# Tuning a nanobody against ribosome hibernation promoting factor

Target, ribosome hibernation promoting factor from Verrucomicrobiota: MKDRTNDIIISGHNLDLTKALKSMVIEKVSKLFEHENHIIRIRVELSTRQSNHVKEHLAKGLVEIKGKDLVANVSSEDLYKSIDLLETKLDRMLRRRSRLRVLKRKQPHSLDIPAEIPKVQSA

Starting nanobody: QVQLQESGGGLVQAGGSLRLSCAASGSTISGNPVGWYRQAPGKQREFVAISAGGREYYAGSVKGRFTISRDNAKNTVYLQMNSLEPEDTAVYYCNVEEGGSDYWGQGTQVTVSA

The two are predicted to dock like this:
């Protein structure tokens, strides 16, 4: 497996980026490269926000891809949960993008088939 | 302040099992994120498992085979490793996060032979 760790940039805002935290992010995010060859870089921004005694843990991911970038934002009550949710959301977006590319390549013109072709949303 | 001591490593054949323990002192593990990380020769230390916020998180390569648990009364963290593979060979480190800082043990060697 190619090591893409140098193509993952992690930053923190209002929190301490520990070695443990960085390691988890790298592990979760690294598998995203396996689903898509055209990823140039992944940026992950972790932060906390407090409002009225409620602490939110925010995770933002930017996947730089040849063509259009993908951006996801998640929040939850726990930072490790937010990292897990971010990876899940980015994975879903990448799989959708890959599906649309395959569909477009196999069927370069719109097919006017009344049934059996799932509707696919453009991103 | 936090001191961690890992134990339970050793040599095991592929398909075997080991249970790692990490005894903590100088602070309680209750309410703090705790985890296991590993480092193979020539590689960076990598995430294996974390217990935080009442949830457990695993690296994809160990999910379904490894289980993290804790015993707050003994101030101890465990990693049950089943169906071990040669690729699991590494020094395993215990981690506790307290006050925004990482605390690490000295590590315990796990060697899985074919």
């Amino acid at each position: 497996m190619k090591d893409r760790t140098n193509d993952i940039i992690i930053s923190g805002h209002n929190l301490d980026l520990t070695k443990a935290l960085k390691s988890m992010v790298i592990e979760k995010v690294s598998k995203l490269f396996e689903h898509e060859n055209h990823i140039i870089r992944i940026r992950v921004e972790l932060s906390t926000r407090q409002s009225n005694h409620v602490k939110e843990h925010l995770a933002k991911g930017l996947v730089e891809i040849k063509g259009k970038d993908l951006v996801a934002n998640v929040s939850s009550e726990d930072l490790y949960k937010s990292i897990d949710l971010l990876e899940t959301k980015l994975d879903r977006m990448l799989r959708r993008r890959s599906r649309l590319r395959v569909l477009k390549r196999k069927q370069p013109h719109s097919l006017d088939i009344p049934a059996e072709i799932p509707k696919v949303q453009s991103a | 302040q936090v001191q961690l001591q890992e134990s339970g490593g050793g040599l095991v054949q592929a398909g075997g099992s080991l249970r790692l323990s990490c005894a903590a002192s100088g602070s309680t593990i209750s309410g703090n994120p705790v985890g296991w990380y590993r480092q193979a020769p020539g590689k960076q230390r990598e995430f294996v498992a974390i217990s935080a916020g009442g949830r457990e998180y695993y690296a994809g390569s160990v999910k379904g085979r490894f289980t993290i648990s804790r015993d707050n009364a003994k101030n101890t963290v465990y990693l049950q490793m089943n169906s071990l593979e040669p690729e699991d060979t590494a020094v395993y480190y215990c981690n506790v996060e307290e006050g925004g800082s990482d605390y690490w043990g000295q590590g315990t060697q796990v060697t899985v032979s074919a």

The site spans two helical stretches of the target, K19 to K31 and Y80 to D84, plus nearby loops. The binder's framework lies against the first through Y37, F47 and W104, CDR1 and CDR2 meet the second, and CDR3 reaches target T18. Numbering is sequential along each chain and follows no antibody scheme.

All structures and binding effects here are computed, and none has been measured. Each mutant is compared with its parent, the best design so far. Changes are always in the binder.

## 1. R55K+Y57F

In CDR2, R55 rests against the like-charged target K81. Y57 contacts target M24, Y80, K81 and D84, and hydrogen bonds to the K81 backbone. Consider R55K+Y57F, which is predicted to worsen binding sharply.

No reliable complex emerges, so the parent stays. Phenylalanine lacks the hydroxyl for that hydrogen bond, although the lysine could also be responsible.

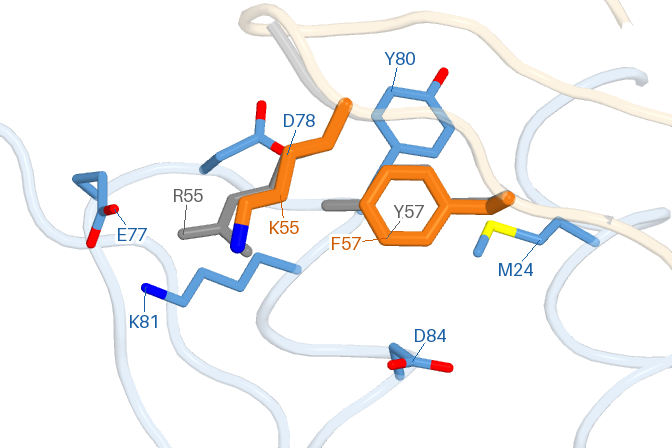
R55K+Y57F overlaid on the parent's pose near target M24, Y80, K81 and D84, with old side chains gray, new ones orange and target residues blue. Each close-up shows one of several predicted models, with close polar atoms joined by dashes; the description keeps to bonds found in a majority of the models.

## 2. R55K+Y58F+D102R

R55 sits by target K81, and the backbone of Y58 bonds to target K28. In CDR3, D102 hydrogen bonds to target T18 and the backbone of K19 and A20. It seems from the prediction that this mutant binds far less strongly than the parent.

Its placement is uncertain. Aspartate suits the exposed backbone NH groups at the start of a helix and arginine does not, making D102R my main suspect.

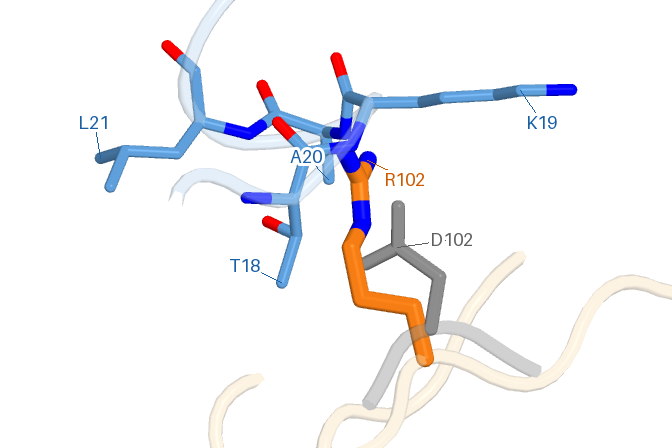
D102R overlaid on the parent's pose beside target T18, K19, A20 and L21.

## 3. N32L+A52S

N32 in CDR1 has no steady partner, while A52 in CDR2 leans on target Y80. Relative to the parent, N32L+A52S is predicted to bind better, and both changes carry forward.

S52 keeps the Y80 contact and adds a hydrogen bond to target D78. A small donor beside a carboxylate plausibly explains the gain, though L32, still off the interface, may help indirectly.

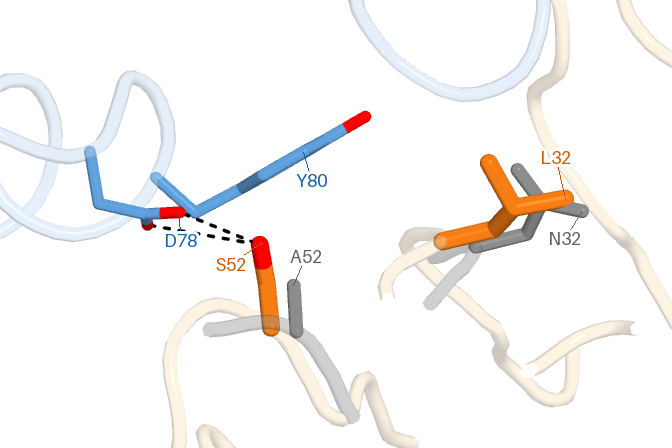
N32L+A52S with target D78 and Y80.

## 4. V34A+S101R

V34 in CDR1 makes no lasting target contact, and S101 in CDR3 only grazes target T18. V34A+S101R is a predicted gain for binding and becomes the parent.

A34 still has no steady partner and R101 still only grazes T18, so the contacts do not explain the gain.

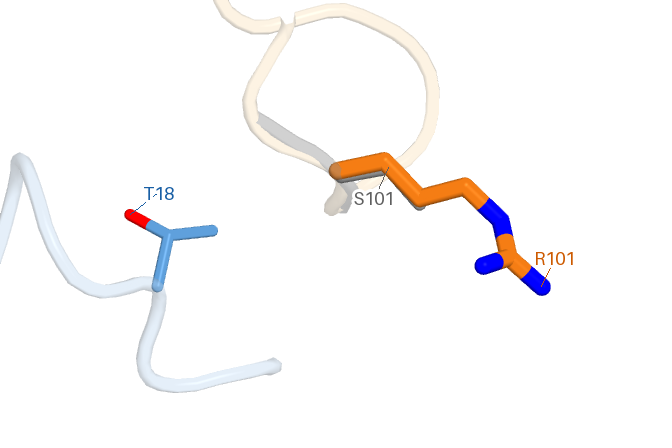
S101R beside target T18.

## 5. E97W+R101E

In CDR3, E97 hydrogen bonds to target Y80, and R101 brushes target T18. Consider E97W+R101E, which is expected to weaken binding greatly.

The mutant finds no dependable pose. Tryptophan probably crowds the site while removing an acceptor for the tyrosine hydroxyl, and the charge reversal at 101 may add to the cost.

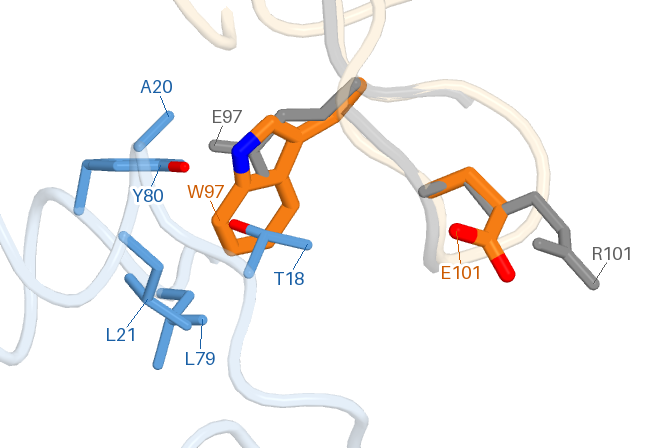
E97W+R101E overlaid on the parent's pose near target T18, A20 and Y80.

## 6. G53P+G100T+D102L

G53 in CDR2 skims target D78, G100 in CDR3 skims target D16 and T18, and D102 bonds to the target's T18 to A20 stretch. This mutant seems, as modelled, to bind much more weakly than the parent.

Its contacts cannot be assigned. Leucine cannot replace aspartate's hydrogen bonds, and replacing the glycines may also strain the loops.

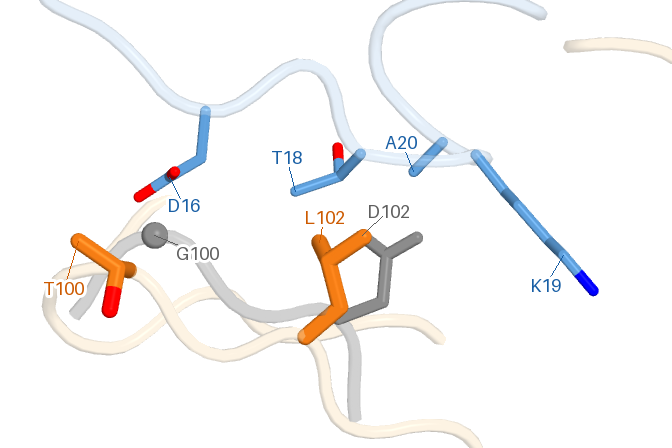
G100T+D102L overlaid on the parent's pose near target D16, T18, K19 and A20.

## 7. Y57K+G100A

Y57 lies against target Y80, K81 and D84, while G100 hardly reaches target D16 and T18. Relative to the parent, Y57K+G100A is predicted to bind far worse.

There is no trustworthy pose. Lysine might pair with target D84, but it gives up the ring and puts positive charge near target K81, probably a poor trade.

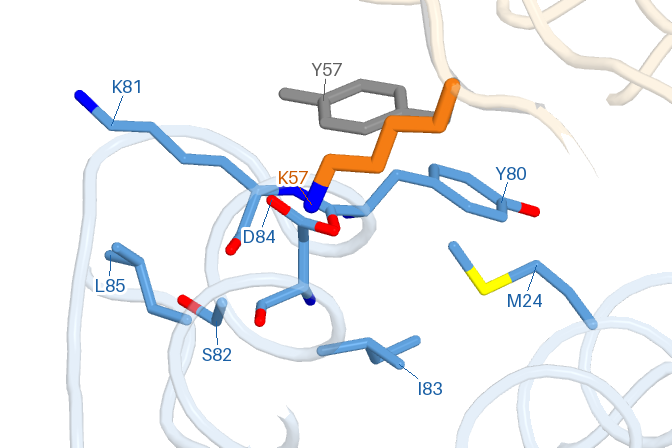
Y57K overlaid on the parent's pose near target M24, Y80, K81 and D84.

## 8. E97I+D102N

E97 bonds to target Y80, and D102 to target T18 and the adjoining backbone. E97I+D102N is a large predicted loss for binding.

The binder cannot be placed reliably, perhaps because both carboxylates are gone. Isoleucine's side chain cannot hydrogen bond, and asparagine keeps aspartate's shape without the charge that suits a helix start.

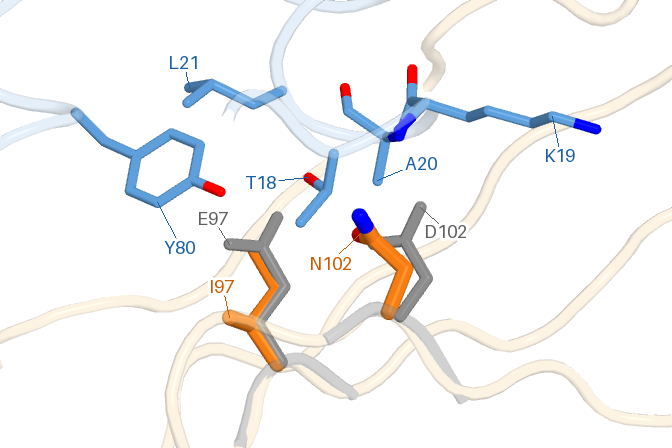
E97I+D102N overlaid on the parent's pose near target T18, K19, A20 and Y80.

## 9. S52R+R55N+G100F

S52 contacts target D78 and Y80. R55 now forms a salt bridge with target E77 while staying near K81, and G100 skims target D16 and T18. Consider S52R+R55N+G100F, which greatly worsens computed binding.

No convincing complex forms. Large side chains may not fit at 52 or 100, and the salt bridge is sacrificed too.

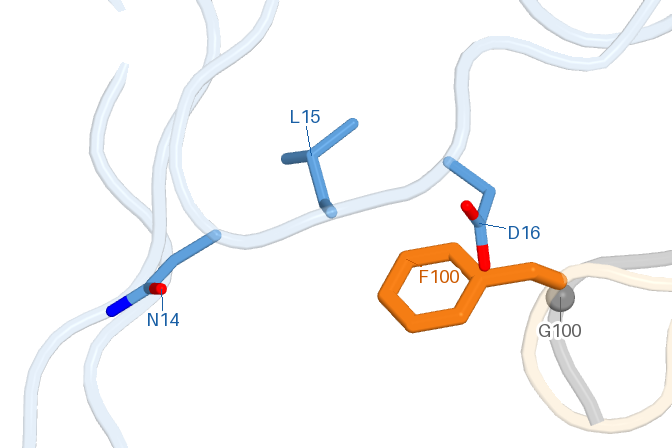
G100F overlaid on the parent's pose beside target N14, L15 and D16.

## 10. S52H+G53N+R55G

S52 bonds to target D78 and touches Y80, G53 just reaches target D78, and R55 lies by target E77 and K81. It seems from the modelling that this mutant binds more strongly than the parent, which it replaces.

H52 and N53 both hydrogen bond to target D78, and the histidine ring rests against D78 and Y80. G55 has no steady contact, so the repulsion from target K81 disappears along with the salt bridge. Elsewhere, binder I50 gains contact with target M24, and binder G60 loses a backbone hydrogen bond to target E27. The closer fit around D78 probably outweighs the losses, though no single change can take the credit.

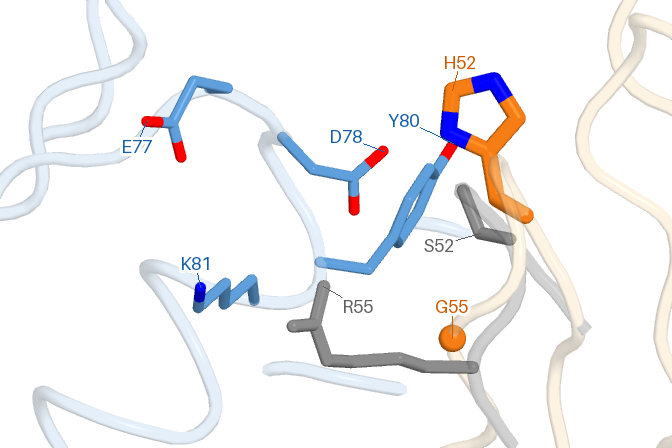
S52H+R55G with target E77, D78, Y80 and K81.

## 11. E97F+G100N

E97 now hydrogen bonds to both target T18 and Y80, while G100 remains at the edge by target D16 and T18. Relative to the parent, E97F+G100N is expected to bind much worse.

The pose is unresolved. Phenylalanine cannot bridge those hydroxyls, which suggests that position 97 needs polarity more than hydrophobic bulk.

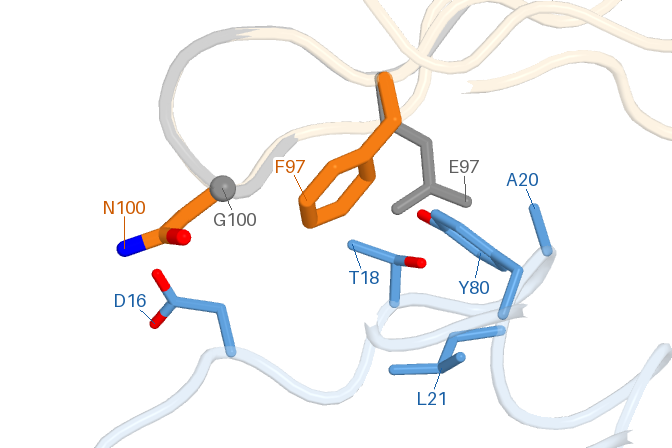
E97F+G100N overlaid on the parent's pose near target D16, T18 and Y80.

## 12. P33L+Y57L

P33 in CDR1 touches target Y80, and Y57 covers target Y80, K81 and D84. P33L+Y57L is a heavy loss for modelled binding.

No firm pose results. Both leucines are hydrophobic, but they probably reproduce neither proline's compact rigidity nor tyrosine's flat face.

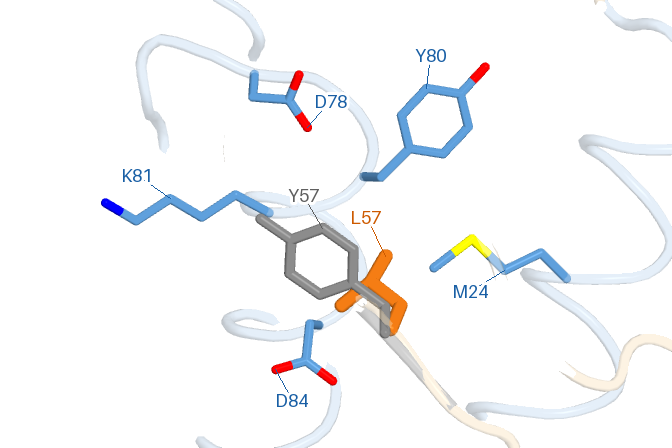
Y57L overlaid on the parent's pose near target Y80, K81 and D84.

## 13. I50T+Y57H

I50 in CDR2 sits against target M24 and Y80, and Y57 against target Y80, K81 and D84. Consider I50T+Y57H, which is predicted to reduce binding severely.

The new contacts are uncertain. Both replacements are smaller and more polar, so they likely cover this largely hydrophobic patch less well.

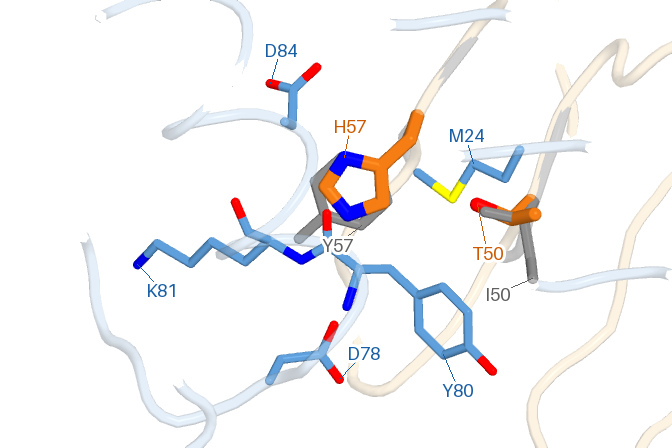
I50T+Y57H overlaid on the parent's pose near target M24, Y80, K81 and D84.

## 14. H52R+N95I

H52 engages target D78 and Y80, while N95 in CDR3 scarcely meets target A20. The H52R+N95I mutant appears, by prediction, to bind far less strongly than the parent.

It has no reliable pose. Arginine complements target D78 in charge but may be too long for a spot that accepts alanine, serine and histidine. N95I could also contribute.

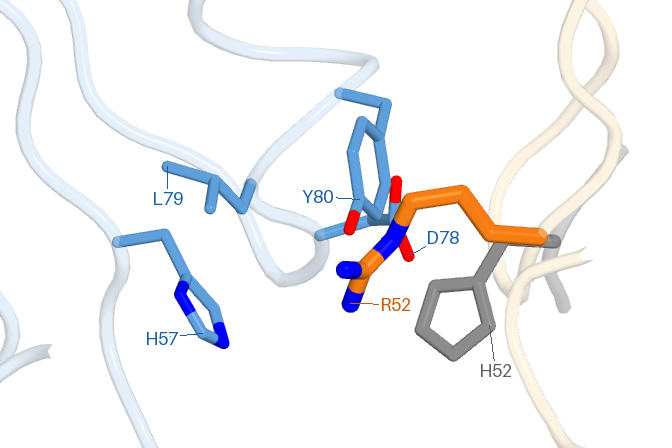
H52R overlaid on the parent's pose near target H57, D78, L79 and Y80.

## 15. P33Y+I50M

P33 and I50 both touch target Y80, and I50 also reaches target M24. Relative to the parent, P33Y+I50M is computed to bind far worse.

Y33 contacts target D78 and Y80 and hydrogen bonds to D78, while binder Y37 and F47 gain contacts with Y80. However, M50 keeps only Y80, binder H52 loses Y80, and binder N53 loses its bond to D78. The tyrosine may be displacing CDR2, so its new contacts come at the expense of existing ones.

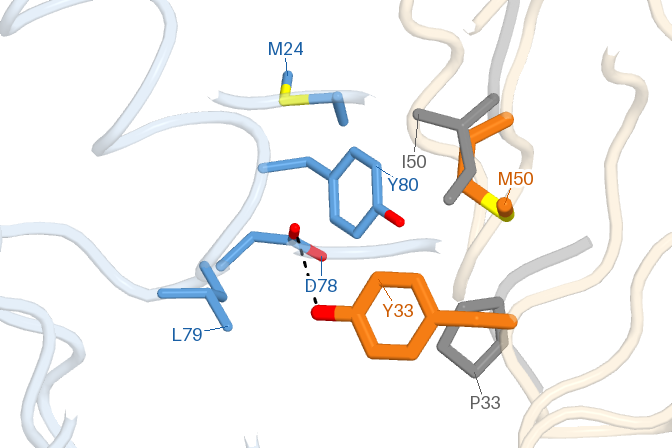
P33Y+I50M with target M24, D78, L79 and Y80.

## 16. P33I+G100K+R101K

P33 rests on target Y80, G100 skims target D16 and T18, and R101 brushes T18. P33I+G100K+R101K is a major predicted loss for binding.

No settled pose is available. Isoleucine may fit poorly against Y80, or CDR3 may need glycine's backbone freedom at 100.

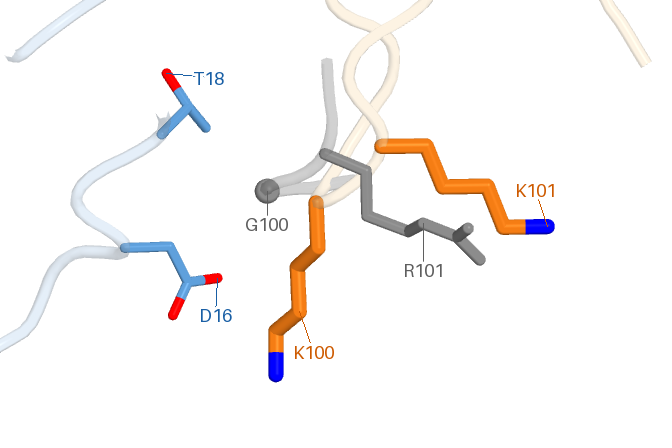
G100K+R101K overlaid on the parent's pose beside target D16 and T18.

## What the target wants

The best design is mutant 10, carrying N32L+V34A+A52H+G53N+R55G+S101R. It is predicted to bind far better than the start, with a confidently modelled interface.

Final sequence: QVQLQESGGGLVQAGGSLRLSCAASGSTISGLPAGWYRQAPGKQREFVAISHNGGEYYAGSVKGRFTISRDNAKNTVYLQMNSLEPEDTAVYYCNVEEGGRDYWGQGTQVTVSA

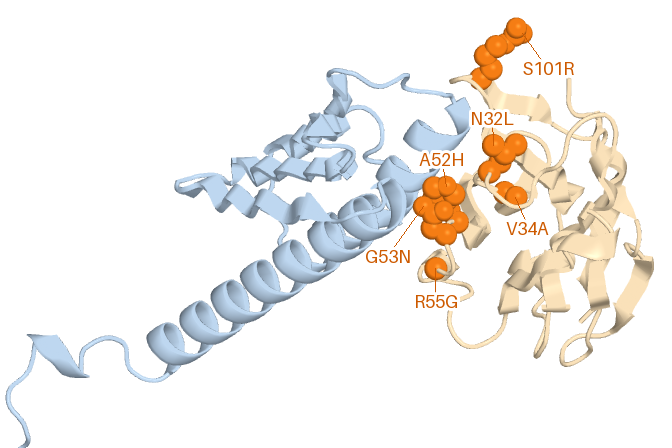
The final complex, with the target pale blue, the binder pale orange and side chains that differ from the start as orange spheres.

The predictions favor a snug fit around target Y80, supplied by a compact P33, a hydrophobic I50 and an aromatic Y57. Beside it, target D78 is best served by modestly sized hydrogen bond donors, H52 and N53, and with those present binder position 55 needs no side chain.

In CDR3, they favor carboxylates: E97 bridging target T18 and Y80, and D102 meeting the target's helix start at T18 to A20. Binder Y37, F47, W104, A59 and the Y58 backbone hold that helix from A20 to K28, though their roles are largely untested.

The predictions argue against removing either carboxylate, replacing Y57 or I50, enlarging P33, putting arginine at 52 or giving G100 a side chain. Every mutant combines changes, so each warning is an inference from recurring patterns.